# A nanobody against a Clostridium GrpB family protein

Let's begin with an aspartate. It sits on a strand of our target, a GrpB family protein from Clostridium, and places a negative charge right beside a hydrophobic valine, so a binder here meets two kinds of chemistry at once. Ours is a nanobody, and we compare each variant with the working design, the best one so far. The structures and binding effects you meet here all come from computation, and none is a laboratory measurement.

Here is the target: MIGLKRGTVQLENHSIEWEENAKKTIEKLMNIFGDKAVDIQHIGSTSLKDLKAKPIIDIVVGVKSFYDVLEVIPVLKSNGFIHKNLNDNEKHMFFSSGDYEKDIRTHHIHVNIYGDDEWNNYIKFRDTLNKNQGIRKEYEKLKLNLLEKFPNDRDKYTEMKADFIKKVLCM

And here is the starting nanobody: QVQLQESGGGLVQAGGSLRLSCAASGSVSSDALLTWYRQAPGKQREWVATMNSNGRLFYASSVEGRFTLSRDNAKNTVYLQMNSLKPEDTAVYYCNLRQGYSSYWGQGTQVTVSS

This is the structural model for those sequences.
Amino acid sequence: MIGLKRGTVQLENHSIEWEENAKKTIEKLMNIFGDKAVDIQHIGSTSLKDLKAKPIIDIVVGVKSFYDVLEVIPVLKSNGFIHKNLNDNEKHMFFSSGDYEKDIRTHHIHVNIYGDDEWNNYIKFRDTLNKNQGIRKEYEKLKLNLLEKFPNDRDKYTEMKADFIKKVLCM
Amino acid sequence: QVQLQESGGGLVQAGGSLRLSCAASGSVSSDALLTWYRQAPGKQREWVATMNSNGRLFYASSVEGRFTLSRDNAKNTVYLQMNSLKPEDTAVYYCNLRQGYSSYWGQGTQVTVSS
């Protein structure tokens, strides 16, 4: 199952469907970005082995320039990837996809400069957890505890994970 | 699995050239992404150049115009031709290959550019 109603938190068991969907989405994004994307990778909790996660597929697109991204915004939109410019900052552009009529989100597309700190942090977090079962178990336990405390506050749930994420990135 | 071996490093005077090789063995996908990184003593590893999964070539601005990626499919080898070398290019050069969620690193080859 992929997709989550906006503003809610629900964890689901890991599913091969997540990897299969991410692969197809990356292929579509590679076609849209063309020679503007250096690399596109599946990141976040749905890219982690044997771990419960929110059923939203996170993908990072590495580009050389955000100017190039502006050129593909209309094509991204026609393919269901909506630019959420209020979520942008100087290092990051953000897009989402899903069933907007039902207020369901299925994908979060992060666009970063290839090889910058934020790009590297996404990759390091995924790769560290996939190599280390003990750290994955700690992360799952933290997420389950936060879900118990904040079942309907996705922003708070995300915020309260920040210290753990910093810990992993410093390893 | 995949094993990578870099070669072609050495000592060269500024303005000179070297060609690094990254030879891959094992089950290498035709869509694998191959990247050169370098690391000078006491510095962070830095991106140099990438041949992406679609065969497109990308270069860091510090090396663009001087370094060129190429591939020999028969030898399963990617080359980094380094021209107009500068002392700032002194580093251990590593190749990385990514296919799917798997990432493989070579042991590195030292490049030293004397003034």
């Amino acid at each position: 199952m992929i997709g989550l109603k906006r503003g809610t938190v629900q964890l689901e068991n890991h599913s091969i469907e997540w990897e299969e969907n991410a692969k197809k989405t990356i292929e579509k994004l590679m076609n849209i970005f063309g020679d503007k994307a250096v690399d596109i990778q599946h990141i976040g909790s749905t890219s982690l082995k044997d771990l419960k996660a929110k059923p939203i597929i996170d993908i990072v697109v590495g580009v050389k320039s955000f100017y190039d991204v502006l050129e593909v915004i209309p094509v991204l939109k026609s393919n269901g990837f909506i630019h959420k410019n209020l979520n942008d900052n100087e290092k990051h552009m953000f897009f989402s996809s899903g069933d907007y009529e039902k207020d369901i989100r299925t994908h979060h597309i992060h666009v970063n400069i290839y090889g910058d700190d934020e790009w590297n942090n996404y990759i390091k977090f995924r790769d560290t957890l996939n190599k280390n079962q003990g750290i994955r178990k700690e992360y799952e336990k933290l997420k389950l505890n936060l879900l118990e405390k904040f079942p309907n506050d996705r922003d708070k749930y995300t915020e309260m994970k920040a210290d753990f994420i910093k810990k992993v990135l410093c390893m | 699995q995949v094993q990578l071996q870099e070669s072609g490093g050495g000592l060269v005077q500024a303005g000179g050239s070297l060609r690094l090789s990254c030879a891959a063995s094992g089950s290498v996908s035709s869509d694998a992404l191959l990247t050169w990184y370098r690391q000078a003593p006491g510095k962070q590893r830095e991106w140099v150049a990438t041949m992406n999964s679609n065969g497109r070539l990308f270069y860091a601005s510090s090396v663009e115009g001087r370094f060129t990626l190429s591939r020999d499919n028969a030898k399963n080898t990617v080359y980094l031709q380094m021209n107009s070398l500068k002392p700032e290019d002194t580093a251990v050069y590593y190749c990385n290959l990514r296919q799917g969620y798997s990432s493989y690193w070579g042991q590195g080859t030292q490049v030293t550019v004397s003034s």

We number straight along each chain, without an antibody numbering scheme. That makes our aspartate Asp39, on a target strand running from Val38 to His42. The nanobody meets it with Leu33 of CDR1 and Arg98 of CDR3. CDR2 covers the target from Asp35 to Val38, while Trp47 in the binder's framework rests against target Lys64 and Tyr114.

## The strand around Asp39

We start with T50R+R98N, which is predicted to be very harmful. In the starting binder, Thr50 of CDR2 lies against target Val38, while Arg98 forms a salt bridge with target Asp39 and touches Gln41. The variant has no reliable placement on the target. A long, charged arginine may fit poorly beside a valine, but with a salt bridge removed as well, this pair cannot tell us which change matters.

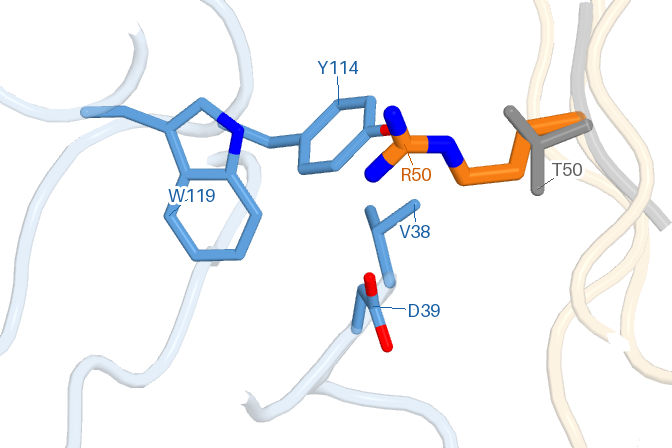
T50R with the variant laid onto the earlier pose, showing the old side chain in gray, the new in orange, and target Val38, Asp39, Tyr114 and Trp119 in blue. Here and below, any dashes link polar atoms that lie close in one sampled model; the text follows the consensus of the predictions, so the two can differ.

Next comes L33Q+N52A, expected to be a far weaker binder. The leucine against target Asp39 becomes polar, and binder Asn52 in CDR2 gives up the amide that hydrogen bonds to the backbone of target Ala37. No convincing complex emerges, and either change could be responsible.

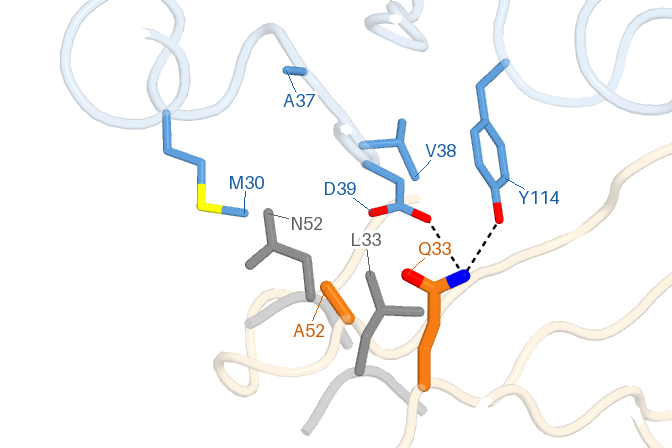
L33Q+N52A beside target Met30, Ala37, Val38, Asp39 and Tyr114.

## CDR2 and the target's loops

Take Y59H: this change is predicted to be strongly harmful. Binder Tyr59 hydrogen bonds to target Lys64 through its backbone, which histidine could also do. Yet the variant's position on the target becomes uncertain, and the contacts do not explain why.

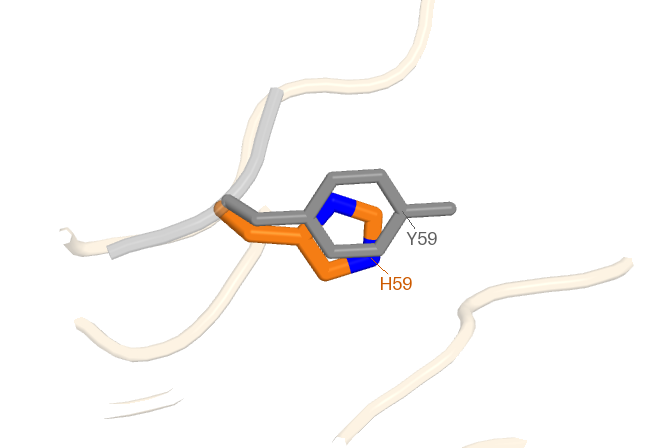
Y59H, with no target residue near enough to be drawn.

With N52S+F58T, we expect a much weaker binder. In the working design, Asn52 holds the backbone of target Ala37, and Phe58 spreads its ring over target Asp35, Ala37 and Val38. Both replacements are smaller and may fall short of those partners, though we have no trustworthy pose in which to check, and cannot separate their effects.

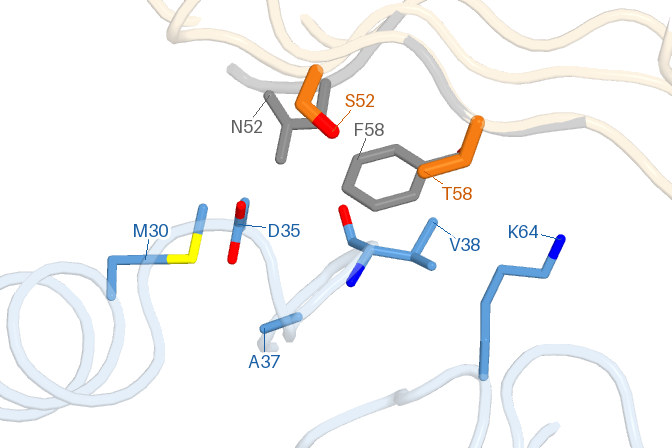
N52S+F58T laid onto the earlier pose, with target Met30, Asp35, Ala37, Val38 and Lys64.

R56P is predicted to be very harmful. Binder Arg56 lies along target Asp35 and makes a salt bridge with it; with proline there, no clear binding arrangement appears. Proline removes the charge and also restricts the backbone, so it may distort the CDR2 loop.

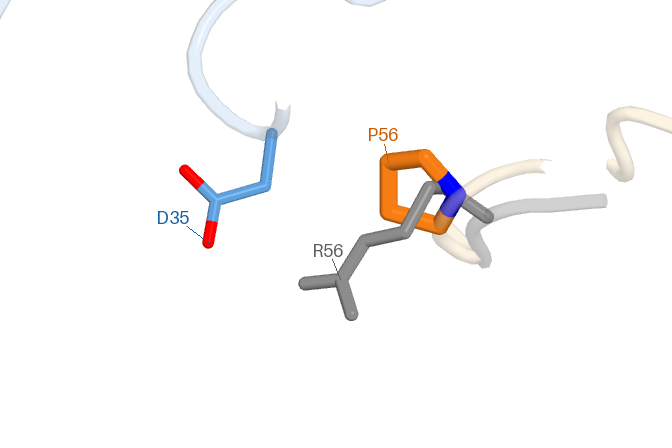
R56P laid onto the earlier pose, next to target Asp35.

## CDR1 and CDR3 along the strand

Now consider L33V, which is predicted to be helpful. Valine sits against target Asp39, just as leucine does, so the contacts offer no clear reason. Perhaps the shorter, less flexible side chain fits the space more comfortably. We carry Val33 forward in the working design.

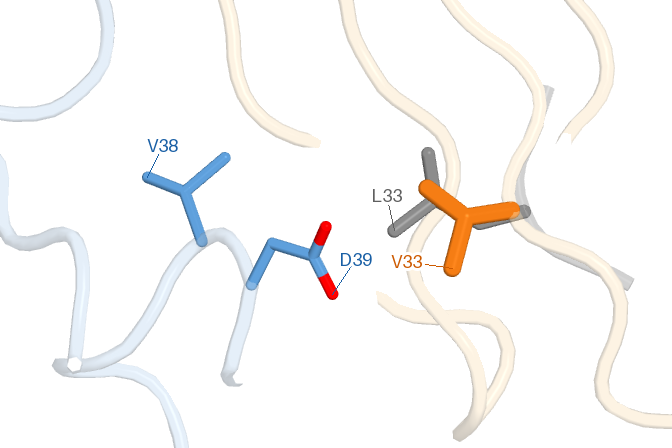
L33V beside target Val38 and Asp39.

Y101R gives what is expected to be a far weaker binder. Tyr101, in the binder's CDR3, touches Glu19 on a target helix and both leans on and hydrogen bonds to target His42. Arginine keeps only the Glu19 contact. Elsewhere, binder Trp47 parts from target Lys64, and binder Arg56 from target Gly34. A positive charge near a glutamate sounds attractive, but it apparently cannot replace what tyrosine does at the histidine.

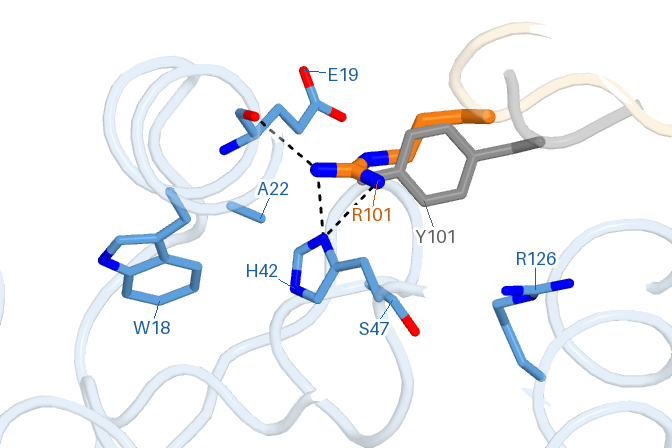
Y101R among target Trp18, Glu19, Ala22, His42, Ser47 and Arg126.

What about R98N alone? It is predicted to be harmless, with no clear gain, so we keep Arg98. The salt bridge to target Asp39 disappears, and asparagine only grazes target Gln41, Ile123, Arg126 and Asp127. Binder Asn52 also loses its bond to target Ala37. In possible compensation, binder Tyr37 meets target Gly115 and hydrogen bonds to Asn120, while binder Thr50 reaches target Tyr114. This points toward T50R as the trouble in our first pair, although position 33 has changed since then.

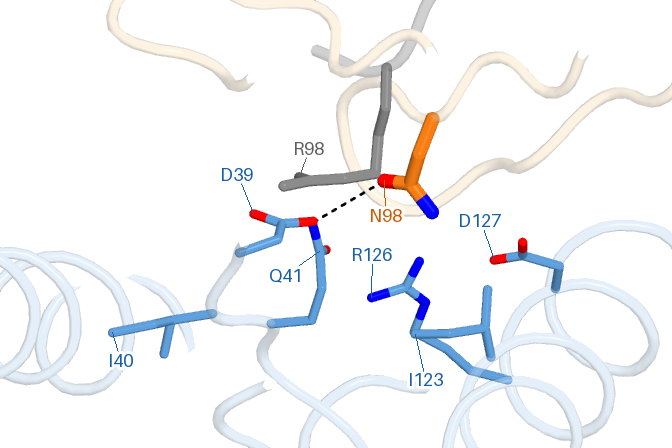
R98N with target Asp39, Ile40, Gln41, Ile123, Arg126 and Asp127.

## CDR2 between Asp35 and Lys64

The pair R56L+Y59D is expected to make a stronger binder. By this point Arg56 touches target Gly34 and Asp35 without its original salt bridge, and leucine preserves the Asp35 contact. Binder Asp59 keeps the backbone hydrogen bond to target Lys64 and adds a salt bridge to it, while the binder's framework Glu64 loses its own. Notice that the lysine has swapped partners, so the new bridge need not be a net gain. We cannot divide the credit from this variant, and both changes join the working design.

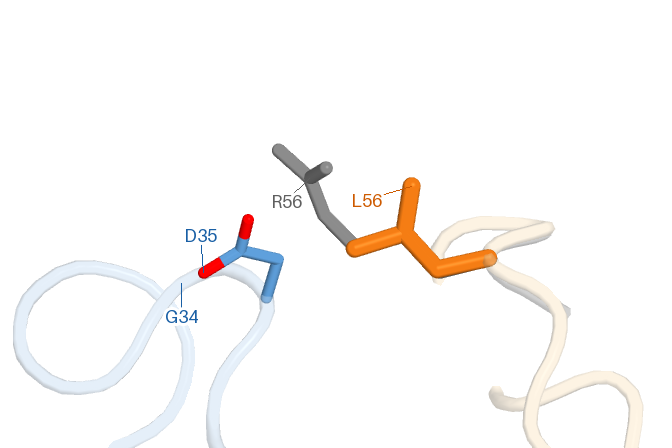
R56L beside target Gly34 and Asp35.

On its own, N52A is predicted to be very harmful. Alanine cannot make the side-chain hydrogen bond to the backbone of target Ala37, and it merely brushes Val38. Binder Trp47 comes away from target Val38 and Lys64. Binder Thr35 gains a hydrogen bond to target Tyr114, and Phe58 a contact with target Lys64, but these seem poor compensation. The asparagine probably helps to seat CDR2, although R98N shows that its bond can be lost when other contacts rearrange favorably.

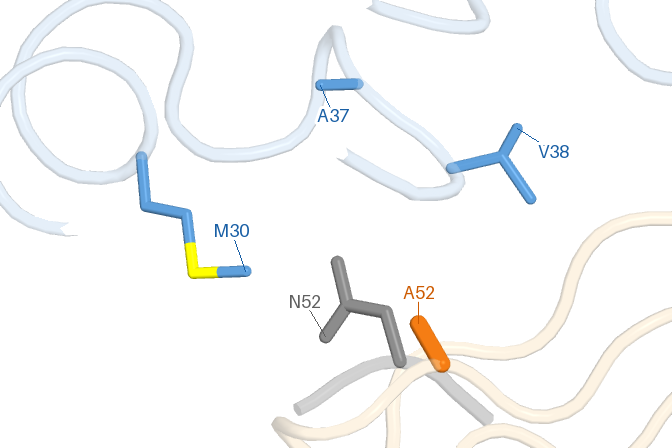
N52A near target Met30, Ala37 and Val38.

## The aromatic contacts

For Y101S, the expectation is a much weaker binder. Serine retains a hydroxyl but lacks the ring that carries it out toward target Glu19 and His42, and the variant cannot be placed with confidence. Taken with Y101R, this suggests that the ring's shape and reach matter.

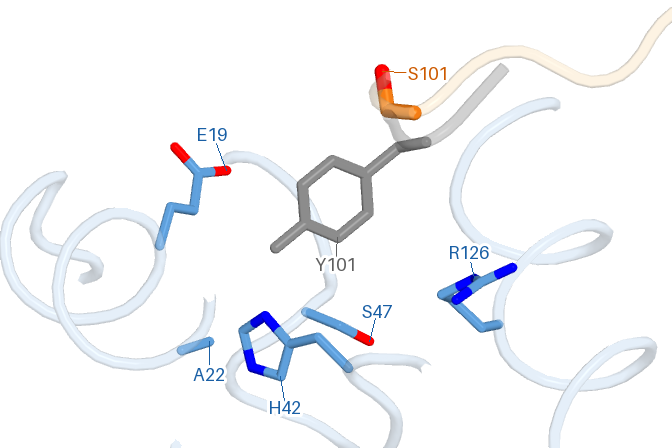
Y101S laid onto the earlier pose, with target Glu19, Ala22, His42, Ser47 and Arg126.

F58K+Y101Q is predicted to be severely harmful. One binder ring covers target Asp35, Ala37 and Val38, and the other covers Glu19 and His42. With flexible, polar side chains in both places, no dependable complex results. Losing those broad, flat surfaces is a plausible cause, but we cannot say how much each contributes.

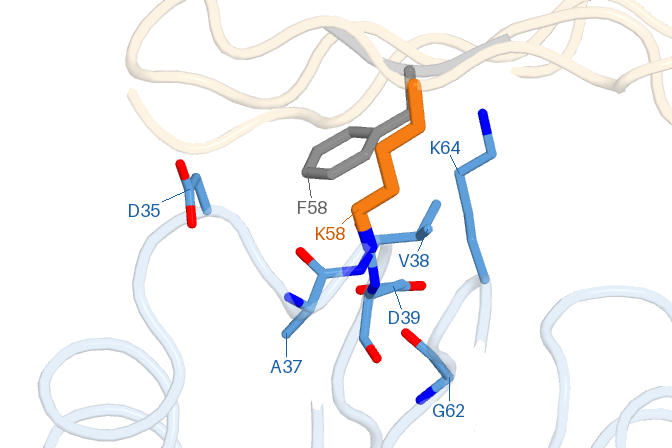
F58K laid onto the earlier pose, with target Asp35, Ala37, Val38, Asp39, Gly62 and Lys64.

## The fit against Val38 and Asp39

Moving to V33I, we expect a far weaker binder. Valine rests against target Asp39, whereas isoleucine, despite its extra carbon, hardly makes contact. The larger branched side chain may be unable to settle in the same way, though this small difference does not fully explain so large an effect.

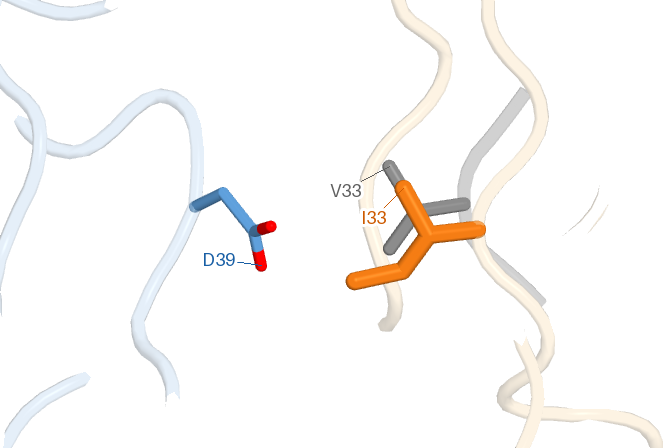
V33I next to target Asp39.

The combination V33L+Y101F is predicted to be very harmful. Leucine still touches target Asp39. Phenylalanine stays against target His42 and meets Ser47 and Arg126, but loses both the Glu19 contact and the hydrogen bond to the histidine. It is tempting to blame the missing hydroxyl, but this variant also undoes a helpful change at position 33, so the hydroxyl's share remains open.

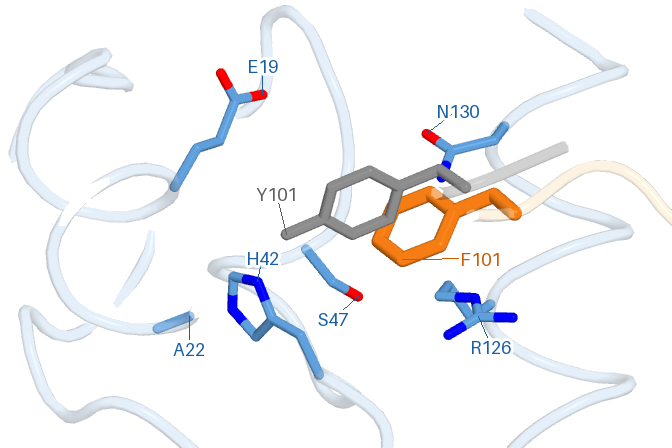
Y101F among target Glu19, Ala22, His42, Ser47, Arg126 and Asn130.

With T50V, a stronger binder is expected. Valine has nearly the shape of threonine, with a methyl in place of the hydroxyl. It keeps the contact with target Val38 and adds one with Tyr114, while binder Trp47 leaves Val38 and gains a hydrogen bond to the backbone of that tyrosine. A small nonpolar side chain seems well suited to the space between a valine and an aromatic ring. Val50 enters the working design.

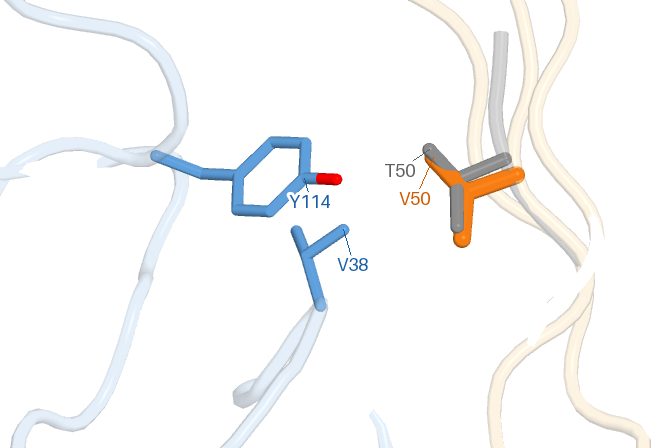
T50V with target Val38 and Tyr114.

## Around the salt bridges at Asp39 and Lys64

R98K is predicted to be harmful. Lysine preserves the charge, yet makes no lasting contact in place of arginine's with target Asp39 and Gln41, and the nanobody shifts. Binder Asn52 moves its hydrogen bond from the backbone of target Ala37 to that of Val38 and touches Asp39, to which binder Ser53 now hydrogen bonds. Binder Val50 and Leu56 lose target Val38 and Asp35, respectively. Since asparagine is tolerated here in an earlier design, the shift is a likelier explanation than the missing salt bridge alone.

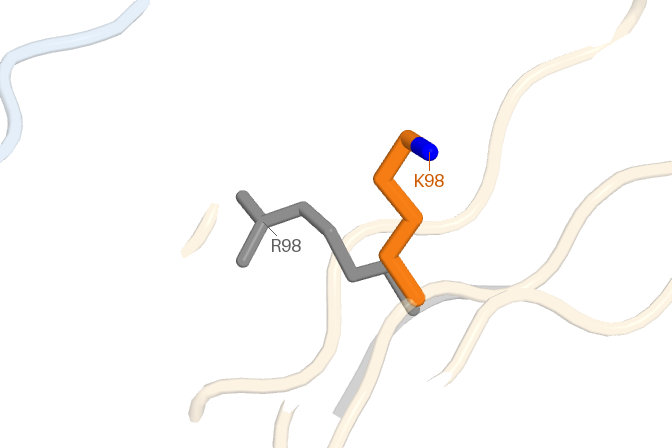
R98K with the old binder laid onto the new pose, and no target residue near enough to be drawn.

From F58W we expect a weaker binder. Tryptophan keeps phenylalanine's contacts with target Asp35, Ala37 and Val38 and extends to Lys36 and Lys64. Binder Asn52 gains a bond to the backbone of target Val38, and Tyr101 reaches target Ser47, but the salt bridge between binder Asp59 and target Lys64 breaks. The bigger ring may crowd that lysine; touching more of the target does not guarantee a better fit.

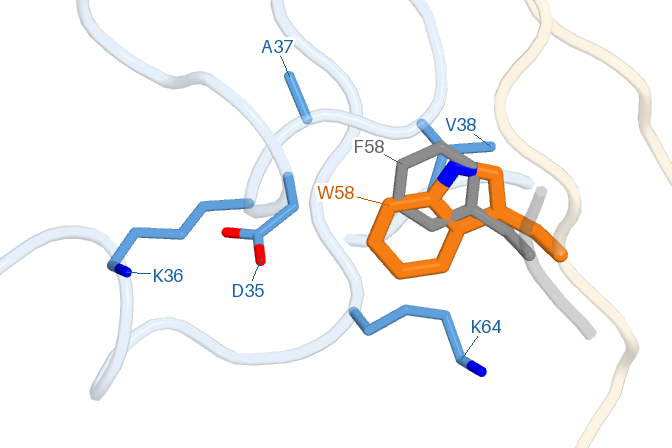
F58W beside target Asp35, Lys36, Ala37, Val38 and Lys64.

D59Y, which restores the starting residue, is predicted to be harmless, leaving things about level. Tyrosine keeps the backbone hydrogen bond to target Lys64, the salt bridge passes back to binder Glu64, and binder Tyr101 picks up target Ser47. This hints that R56L supplies the benefit of the earlier pair, although it is never tried alone and Val50 has since arrived. The working design keeps Asp59.

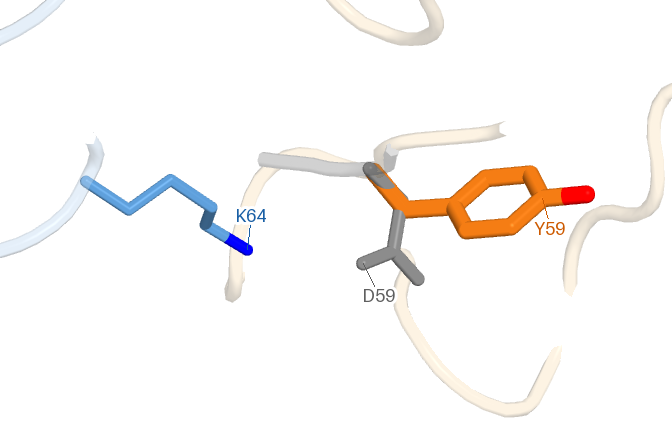
D59Y next to target Lys64.

## The whole interface

The best design overall carries L33V+T50V+R56L+Y59D. It is expected to be a far stronger binder than the start, and its interface is modelled with confidence.

Here is its sequence: QVQLQESGGGLVQAGGSLRLSCAASGSVSSDAVLTWYRQAPGKQREWVAVMNSNGLLFDASSVEGRFTLSRDNAKNTVYLQMNSLKPEDTAVYYCNLRQGYSSYWGQGTQVTVSS

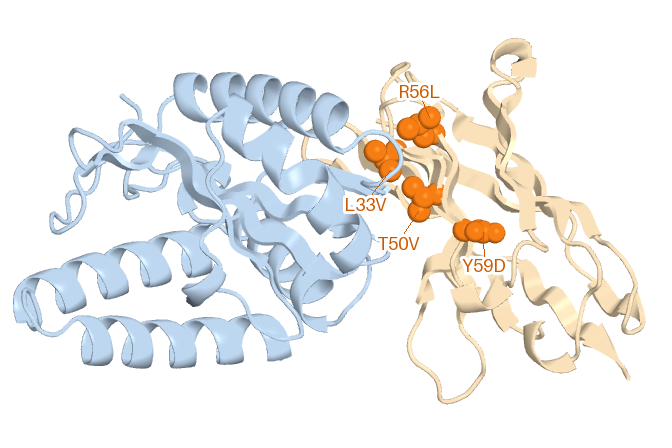
The whole final complex, with the target in pale blue, the binder in pale orange, and the side chains that differ from the start as orange spheres.

So what does this target want? Along its strand, the predictions favor compact nonpolar side chains: binder Val33 against target Asp39, and binder Val50 against target Val38 and Tyr114. They favor keeping Asn52, which bonds to the backbone of target Ala37 and, like binder Asn54, touches target Met30. Binder aromatics surround this center, with Phe58 over target Asp35, Ala37 and Val38, Tyr101 at target Glu19 and His42, and Trp47, never varied here, at target Lys64 and Tyr114.

Charge pairing looks more negotiable. Leucine serves at binder position 56 beside target Asp35, aspartate or tyrosine at 59, and arginine or, in the earlier design, asparagine at 98.

The predictions argue against alanine at 52, proline at 56, arginine or serine at 101, and probably arginine at 50. They also disfavor several changes that look conservative: isoleucine at 33, tryptophan at 58, histidine at 59 and lysine at 98. On this surface, they favor a close match of shape over added bulk or charge.